A lysine stood at the edge of this site, a positive charge beside a broad hydrophobic surface. It belonged to our target, a Nif11-like leader peptide family natural product from Cyanophyceae.

The target sequence: MSKENALDFLKQAADNSTLSEQVKEADEKTKIVDLAKQHGFEFSEDDMKKAIPAIKEQPGFFGELAKAVLELFAPAHDDYPATGVQPFTGELGRKH

The starting minibinder: SNKRTLEKIIKILRMMYDYIKKAIEESKEESEKAKRRRERKRRTLKKIEDLINELENRLKKGEYNLSPATLEEYKMRALNIFFPTIIDYMEDNN

This is the structural model for those sequences.
Amino acid sequence: MSKENALDFLKQAADNSTLSEQVKEADEKTKIVDLAKQHGFEFSEDDMKKAIPAIKEQPGFFGELAKAVLELFAPAHDDYPATGVQPFTGELGRKH
Amino acid sequence: SNKRTLEKIIKILRMMYDYIKKAIEESKEESEKAKRRRERKRRTLKKIEDLINELENRLKKGEYNLSPATLEEYKMRALNIFFPTIIDYMEDNN
Repeated sequence: MSKENALDFLKQAADNSTLSEQVKEADEKTKIVDLAKQHGFEFSEDDMKKAIPAIKEQPGFFGELAKAVLELFAPAHDDYPATGVQPFTGELGRKH
Repeated sequence: SNKRTLEKIIKILRMMYDYIKKAIEESKEESEKAKRRRERKRRTLKKIEDLINELENRLKKGEYNLSPATLEEYKMRALNIFFPTIIDYMEDNN
């Protein structure tokens, strides 16, 4: 199981209207990994999270959306707001 | 903090909401396929709206003491909308 399987599922769904409809119609509580398994794609929820950086490389809205999603799962190291203030001990003053 | 996490989830949901709403407004084709795609997008907007309302209600009531499992569930619900939205974008722009 791997992030490549999750990316392959997304690409297959984009090219297959029946599969794409099933993914888009799923309840938001439905686990996409379970739906993908029913269609022969084996990957974990962690593999889905690991695929997000590949989506982040897209320009425009979907790159910004993927970036926001990655920030949701990132550990909070400082509780600083996104600012230009540099803490004395911090090396990354702009990350959440 | 749980409050910041809920706010991040709402931000992501609003970004997707605005995108999908704009896609519906820009779709003027009257074919049966186009009508079904717009209707599905409206159902997705409803799912997003319901989740935003749920989260905003928790924020309004100050209900931040959520278990880690409950927070993870909210994060996964957002992801389960995010990935279909990516697929929708890829399909619309192929």

That lysine was the target's Lys24, and it faced the binder's Asp88 and Glu91. The binder's third helix made most of the contacts, its first helix lay against the target's Phe61 to Leu72, and its second brought charged side chains near the target's Lys24 and Glu25. Every structure and outcome here was computed, so each verdict reflects a prediction and no laboratory measurement.

## Position 72

We begin with histidine in place of the binder's Glu72, which was predicted to be neutral. The glutamate had formed a salt bridge with the target's Lys49, whereas histidine only grazed the target's Glu45. That bridge was apparently dispensable, and the starting design remained the current lead.

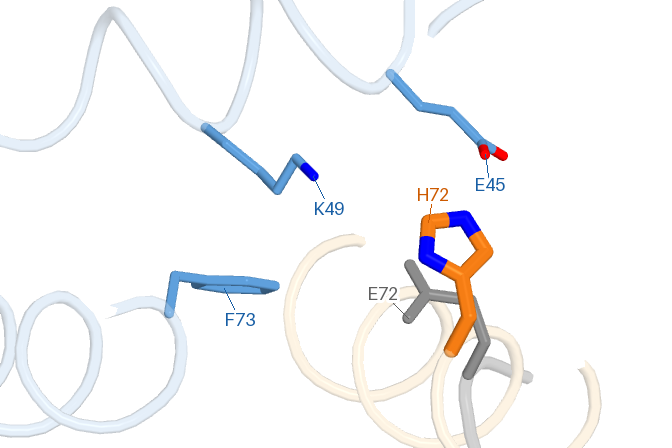
Histidine in place of Glu72 near Glu45 and Lys49, with the old side chain gray, the new one orange and target residues blue. Throughout, dashed lines are the polar contacts of just the one model drawn; some don't hold up in repeat predictions, and the text doesn't count them.

## Position 87

Leucine in place of the binder's Ile87 made no appreciable difference in silico. Both isomers nestled against the target's Leu10, Ala13 and Val23. Leucine also reached Ala14, while the binder's Phe82 lost the target's Ile55. The patch seemed to accept either aliphatic shape, and isoleucine stayed.

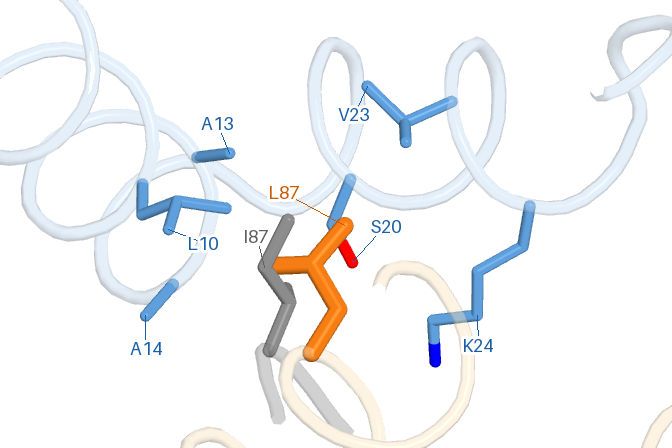
Leucine in place of Ile87, beside the target's Leu10, Ala13, Ala14 and Val23.

## Positions 43 and 87

With tryptophan in place of the binder's Arg43 and phenylalanine in place of Ile87, the predicted effect was negative. No reliable binding arrangement emerged. Losing the arginine's salt bridge to the target's Glu25 may have mattered, or a ring may have crowded the patch that accepted leucine.

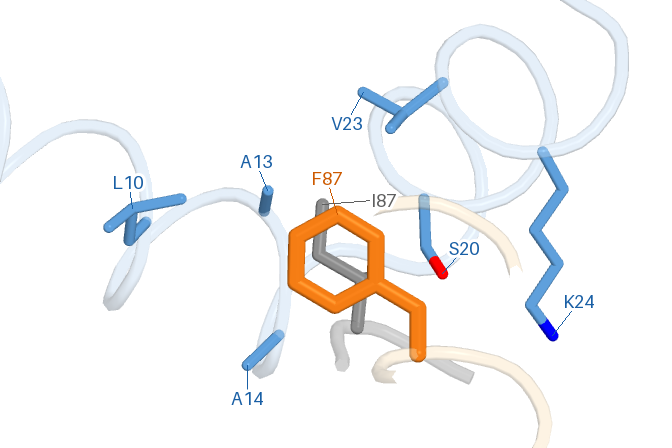
Phenylalanine in place of Ile87, with the target's Leu10, Ala13 and Val23.

## Positions 47 and 86

Arginine in place of both the binder's Lys47 and Ile86 underperformed in silico, leaving the binder's placement uncertain. Lys47 had hydrogen-bonded to the backbone of the target's Ala26, and Ile86 had rested against the target's Ile55 and Phe62. A charge among those nonpolar neighbors was the likelier problem, though neither swap was tested alone.

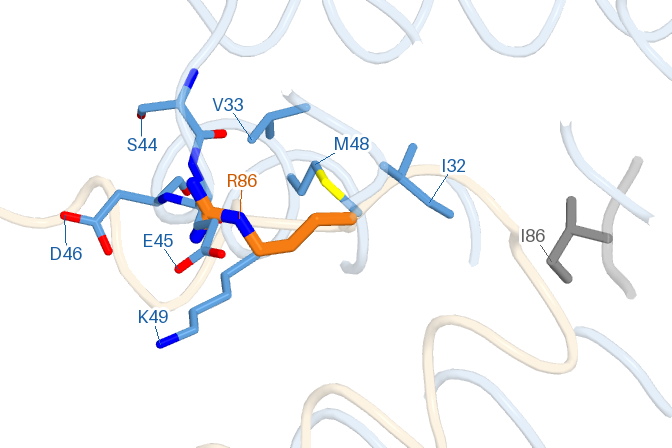
Arginine in place of Ile86, overlaid on the earlier design's pose, with the target's Ile32, Glu45, Met48 and Lys49.

## Position 91

Glutamine in place of the binder's Glu91 was predicted to be neutral. The salt bridge to the target's Lys24 gave way to hydrogen bonds with Lys24 and Ser20, plus contact with Ala14. An uncharged polar group could apparently do this job, but the current lead kept its glutamate.

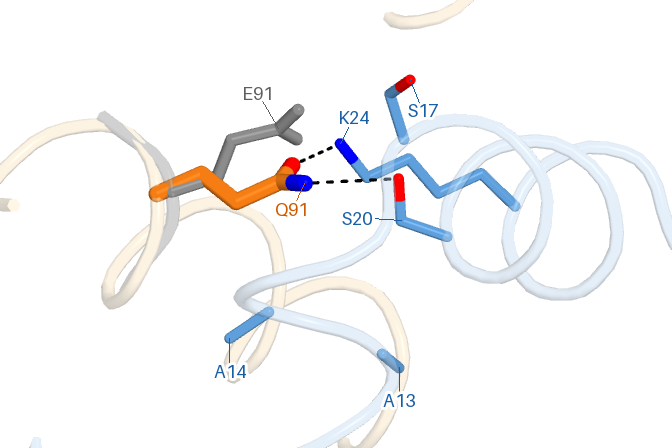
Glutamine in place of Glu91, near the target's Ala14, Ser20 and Lys24.

## Positions 44 and 83

Next came glutamine in place of the binder's Thr44 and lysine in place of Phe83, a pair predicted to be deleterious. The complex could not be modelled with confidence. Thr44 had merely brushed the target's Lys24, but Phe83 had sat among the target's Leu10, Met48, Ile52 and Ile55. Burying a charge is costly, so suspicion fell mainly on the new lysine.

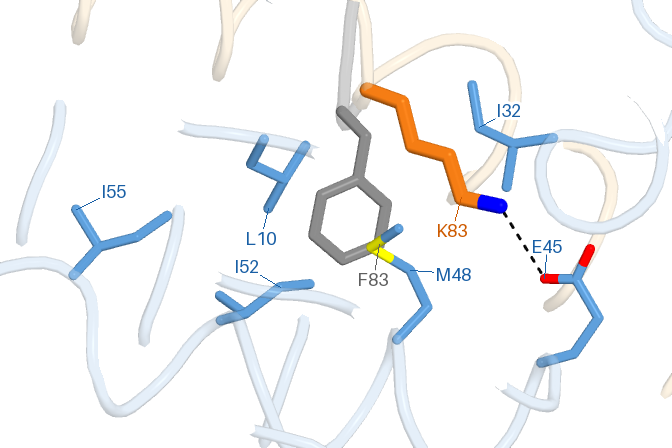
Lysine in place of Phe83, with the target's Leu10, Met48, Ile52 and Ile55.

## Position 83

Tryptophan in place of the binder's Phe83 outperformed the starting design in silico. The larger ring kept the target's Leu10, Met48, Ile52 and Ile55 and added Ile32. Filling that pocket more fully seemed to outweigh losses elsewhere, including the polar links made by the binder's Lys47 and Glu72. This variant became the current lead.

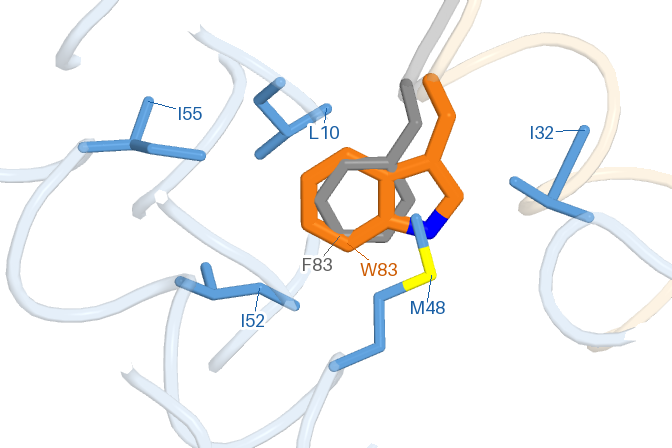
Tryptophan in place of Phe83, among the target's Leu10, Ile32, Met48, Ile52 and Ile55.

## Positions 47 and 88

Alanine in place of the binder's Lys47, together with asparagine in place of Asp88, was predicted to destabilize the complex. Alanine hardly reached the target's Glu28, which the lysine had lain against. Asparagine still hydrogen-bonded to the target's Lys24 but could not form the salt bridge. Either loss might explain the result, and neither swap was kept.

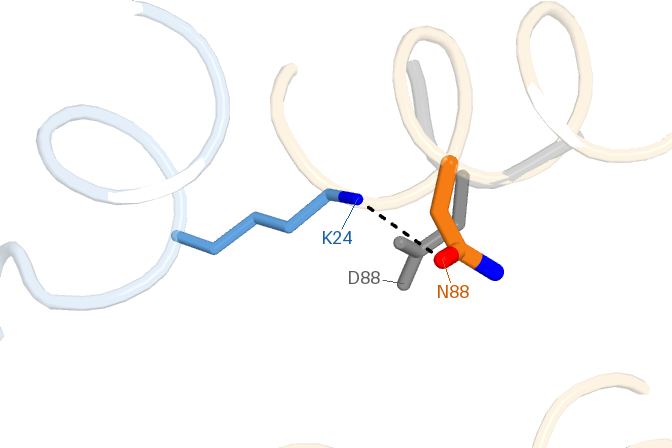
Asparagine in place of Asp88, facing the target's Lys24.

## Positions 4 and 79

For lysine in place of the binder's Arg4 and phenylalanine in place of Leu79, the predicted effect was negative. Position 4 traded a faint contact with the target's Asp79 for one with Asp78, and position 79 met the target's Phe73 either way. The contacts offered no clear explanation.

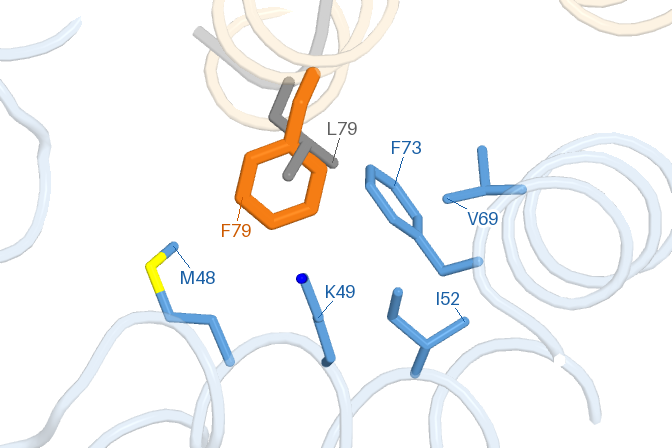
Phenylalanine in place of Leu79, near the target's Met48, Lys49, Ile52 and Phe73.

## Positions 11 and 91

Serine in place of the binder's Lys11 and leucine in place of Glu91 underperformed badly in silico, with no dependable docking. Lys11 had only skimmed the target's Glu71, while Glu91 had been hydrogen-bonding to the target's Ser20 and pairing with Lys24. Unlike glutamine, leucine offers no polar substitute, which plausibly accounted for much of the drop.

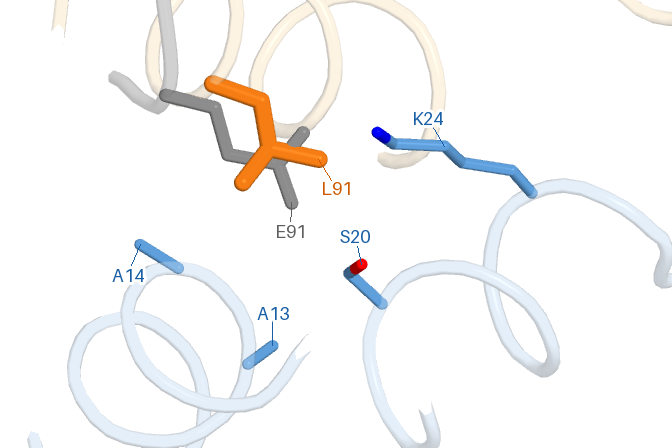
Leucine in place of Glu91, superimposed on the earlier design's pose, with the target's Ala14, Ser20 and Lys24.

## Positions 78 and 85

Isoleucine in place of the binder's Ala78 and leucine in place of Thr85 were together predicted to be beneficial. Alanine had lacked a steady partner, whereas isoleucine just reached the target's Leu72. Position 85 shifted its light contact from the target's Phe61 and Leu65 to Phe62, and the binder's Glu72 regained its salt bridge. Added nonpolar surface may have helped, although these contacts were slight. Both swaps joined Trp83 in the current lead.

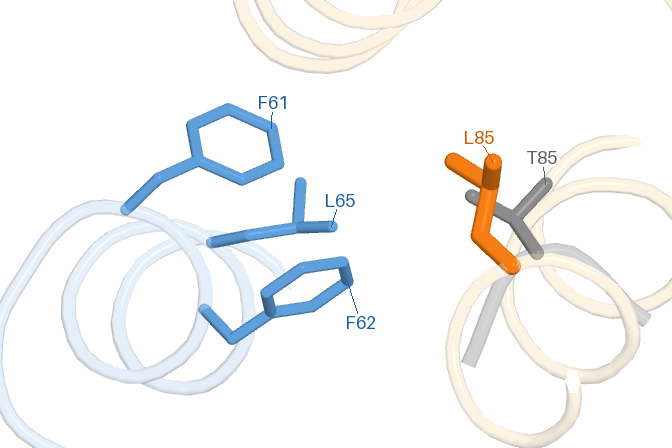
Leucine in place of Thr85, beside the target's Phe61, Phe62 and Leu65.

## Positions 82 and 89

Histidine in place of the binder's Phe82, with valine in place of Tyr89, was predicted to be strongly deleterious. The smaller, more polar histidine kept the target's Leu65 and Val69 but lost Ile52, Ile55 and Ala66. Valine still touched the target's Phe62 but lost the tyrosine's hydrogen bond and packing with Gln58. Both retreats probably contributed.

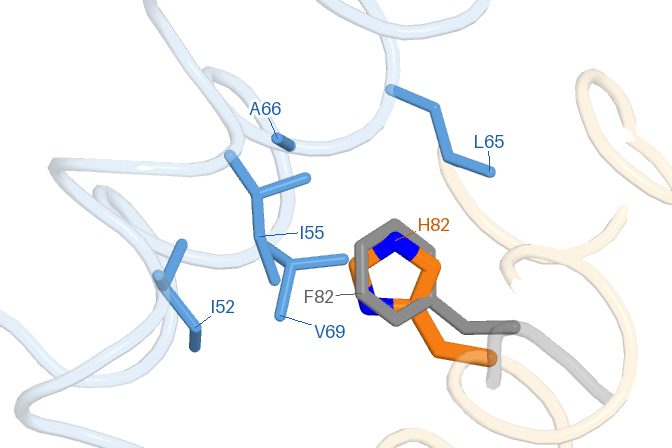
Histidine in place of Phe82, with the target's Ile52, Ile55, Leu65, Ala66 and Val69.

## Position 88

Phenylalanine in place of the binder's Asp88 had a large negative predicted effect. The ring still lay against the target's Lys24, but the salt bridge was gone, and the binder's Glu91 slipped away from the target's Ala14. This lone swap suggested that nonpolar contact was a poor substitute for a complementary charge here.

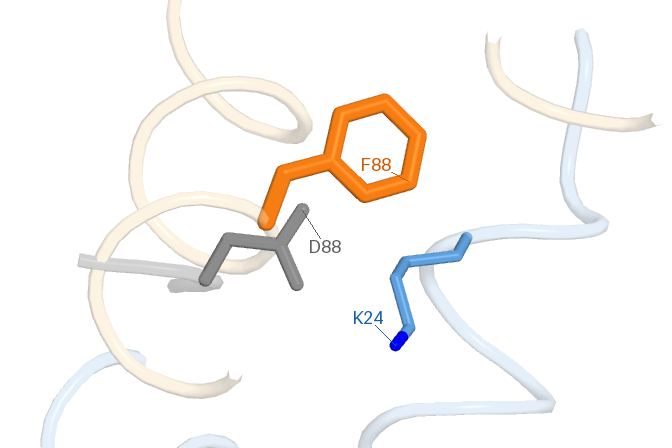
Phenylalanine in place of Asp88, next to the target's Lys24.

## Positions 80 and 83

Glutamine in place of the binder's Asn80 and phenylalanine in place of Trp83 were predicted to stabilize the complex. Asparagine had only grazed the target's loop around Thr30. Glutamine, one methylene longer, hydrogen-bonded to the backbone of the target's Thr30 and Ile32 and leaned against Lys31 and Ile32. Phenylalanine kept the target's Leu10, Ile32 and Met48 but gave up Ile52 and Ile55, while the binder's Arg37 gained a salt bridge to the target's Glu21.

Because tryptophan had earlier outperformed phenylalanine in silico, glutamine was the likelier source of the gain, though it was never isolated. Both swaps entered the current lead.

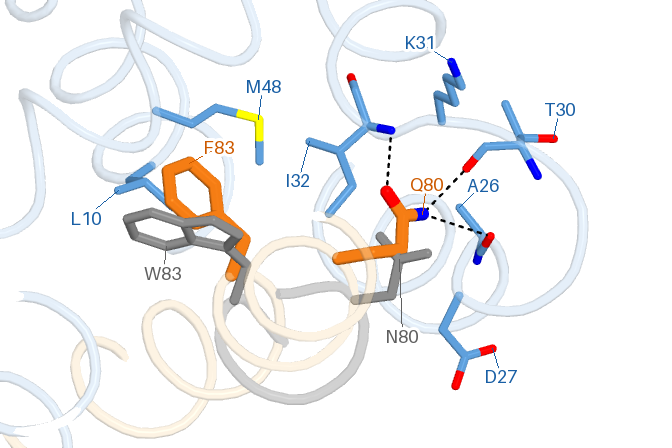
Glutamine in place of Asn80 and phenylalanine in place of Trp83, with the target's Leu10, Thr30, Lys31, Ile32 and Met48.

## Positions 30 and 88

Lysine in place of the binder's Glu30, combined with phenylalanine in place of Asp88, underperformed by a wide margin in silico. Position 30, in a loop, had no steady target partner before or after. Position 88 again lost its salt bridge to the target's Lys24, and the binder's Arg37 lost the target's Glu21. The earlier single swap pointed to phenylalanine as the cause.

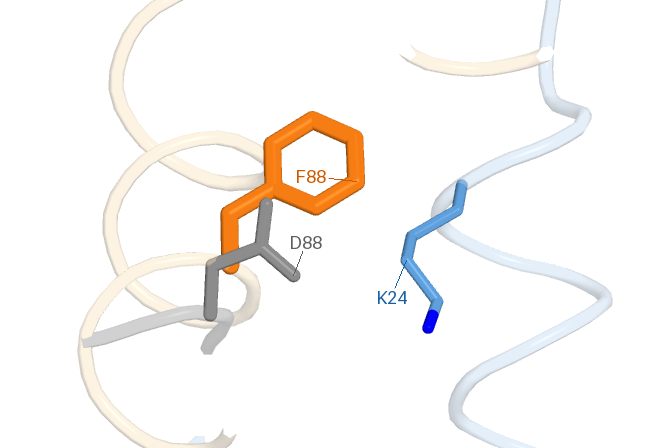
Phenylalanine in place of Asp88, shown with the target's Lys24.

## Positions 52 and 88

With arginine in place of the binder's Ile52 and phenylalanine in place of Asp88, the predicted effect was strongly negative. Neither side chain at position 52, on the second helix, engaged the target steadily. The salt bridges from the binder's positions 88 and 37 disappeared once more, reinforcing the case for aspartate opposite the target's Lys24.

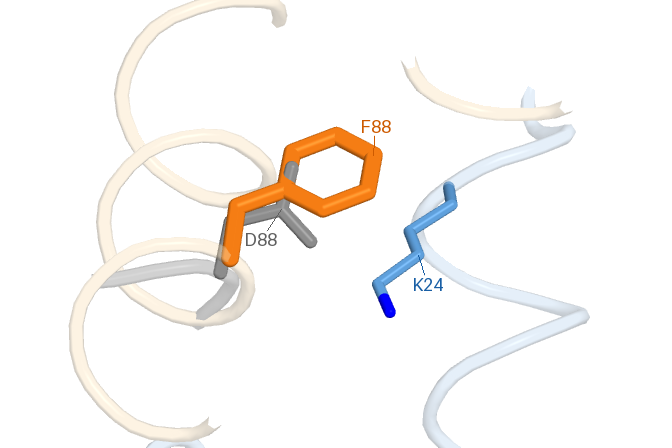
Phenylalanine in place of Asp88, alongside the target's Lys24.

## Position 89

Methionine in place of the binder's Tyr89 was predicted to be deleterious. It preserved contact with the target's Gln58 and Phe62 but lost the hydrogen bond to Gln58, which valine had also lacked. New hydrogen bonds from the binder's Lys75 and Asn94 apparently did not compensate, so tyrosine stayed.

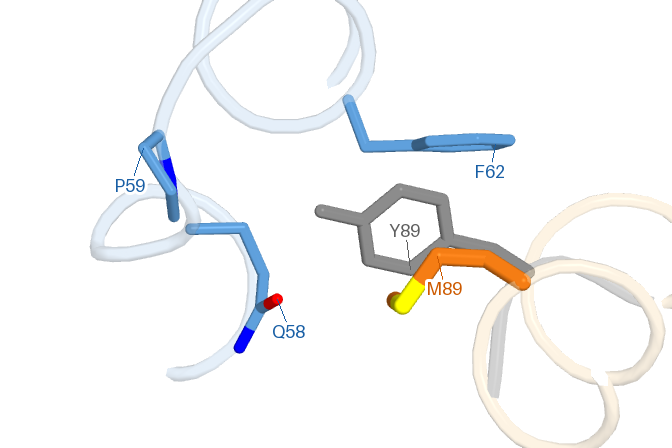
Methionine in place of Tyr89, near the target's Gln58, Pro59 and Phe62.

## What this target wants

The best design overall carried isoleucine in place of Ala78, glutamine in place of Asn80 and leucine in place of Thr85, with position 83 back at phenylalanine. It far outperformed the start in silico, and its interface was predicted with confidence.

Its sequence: SNKRTLEKIIKILRMMYDYIKKAIEESKEESEKAKRRRERKRRTLKKIEDLINELENRLKKGEYNLSPATLEEYKMRILQIFFPLIIDYMEDNN

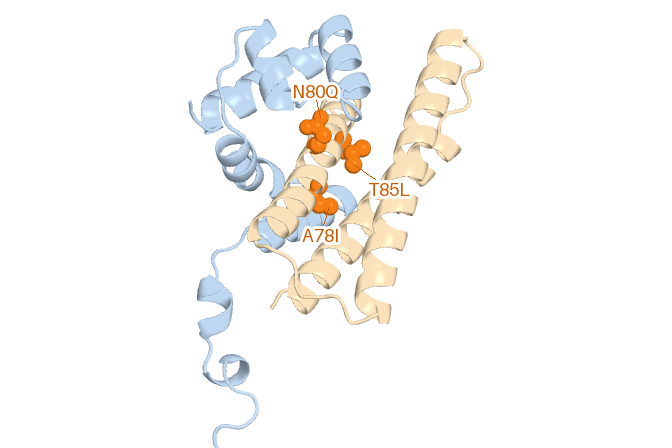
The final complex, with the target pale blue, the binder pale orange and side chains that differ from the start as orange spheres.

The predictions favored a hydrophobic center on the binder's third helix: phenylalanine at 82, phenylalanine or tryptophan at 83, and aliphatic side chains at 79, 86 and 87, with larger nonpolar residues at 78 and 85 favored as a pair. On the first helix, Ile9, Ile12, Met15, Met16 and Tyr19 covered the target's stretch from Phe61 to Leu72, though they were never varied.

Around that center, the predictions favored specific polar partners: the binder's Asp88 for the target's Lys24, glutamate or glutamine at 91 for the same lysine and Ser20, Tyr89 for the target's Gln58, and probably Gln80 for the target's loop backbone. The clearest things to avoid were phenylalanine at 88 and giving up tyrosine at 89. Paired swaps also argued, less firmly, against positive charges at 83 or 86, histidine at 82 and leucine at 91.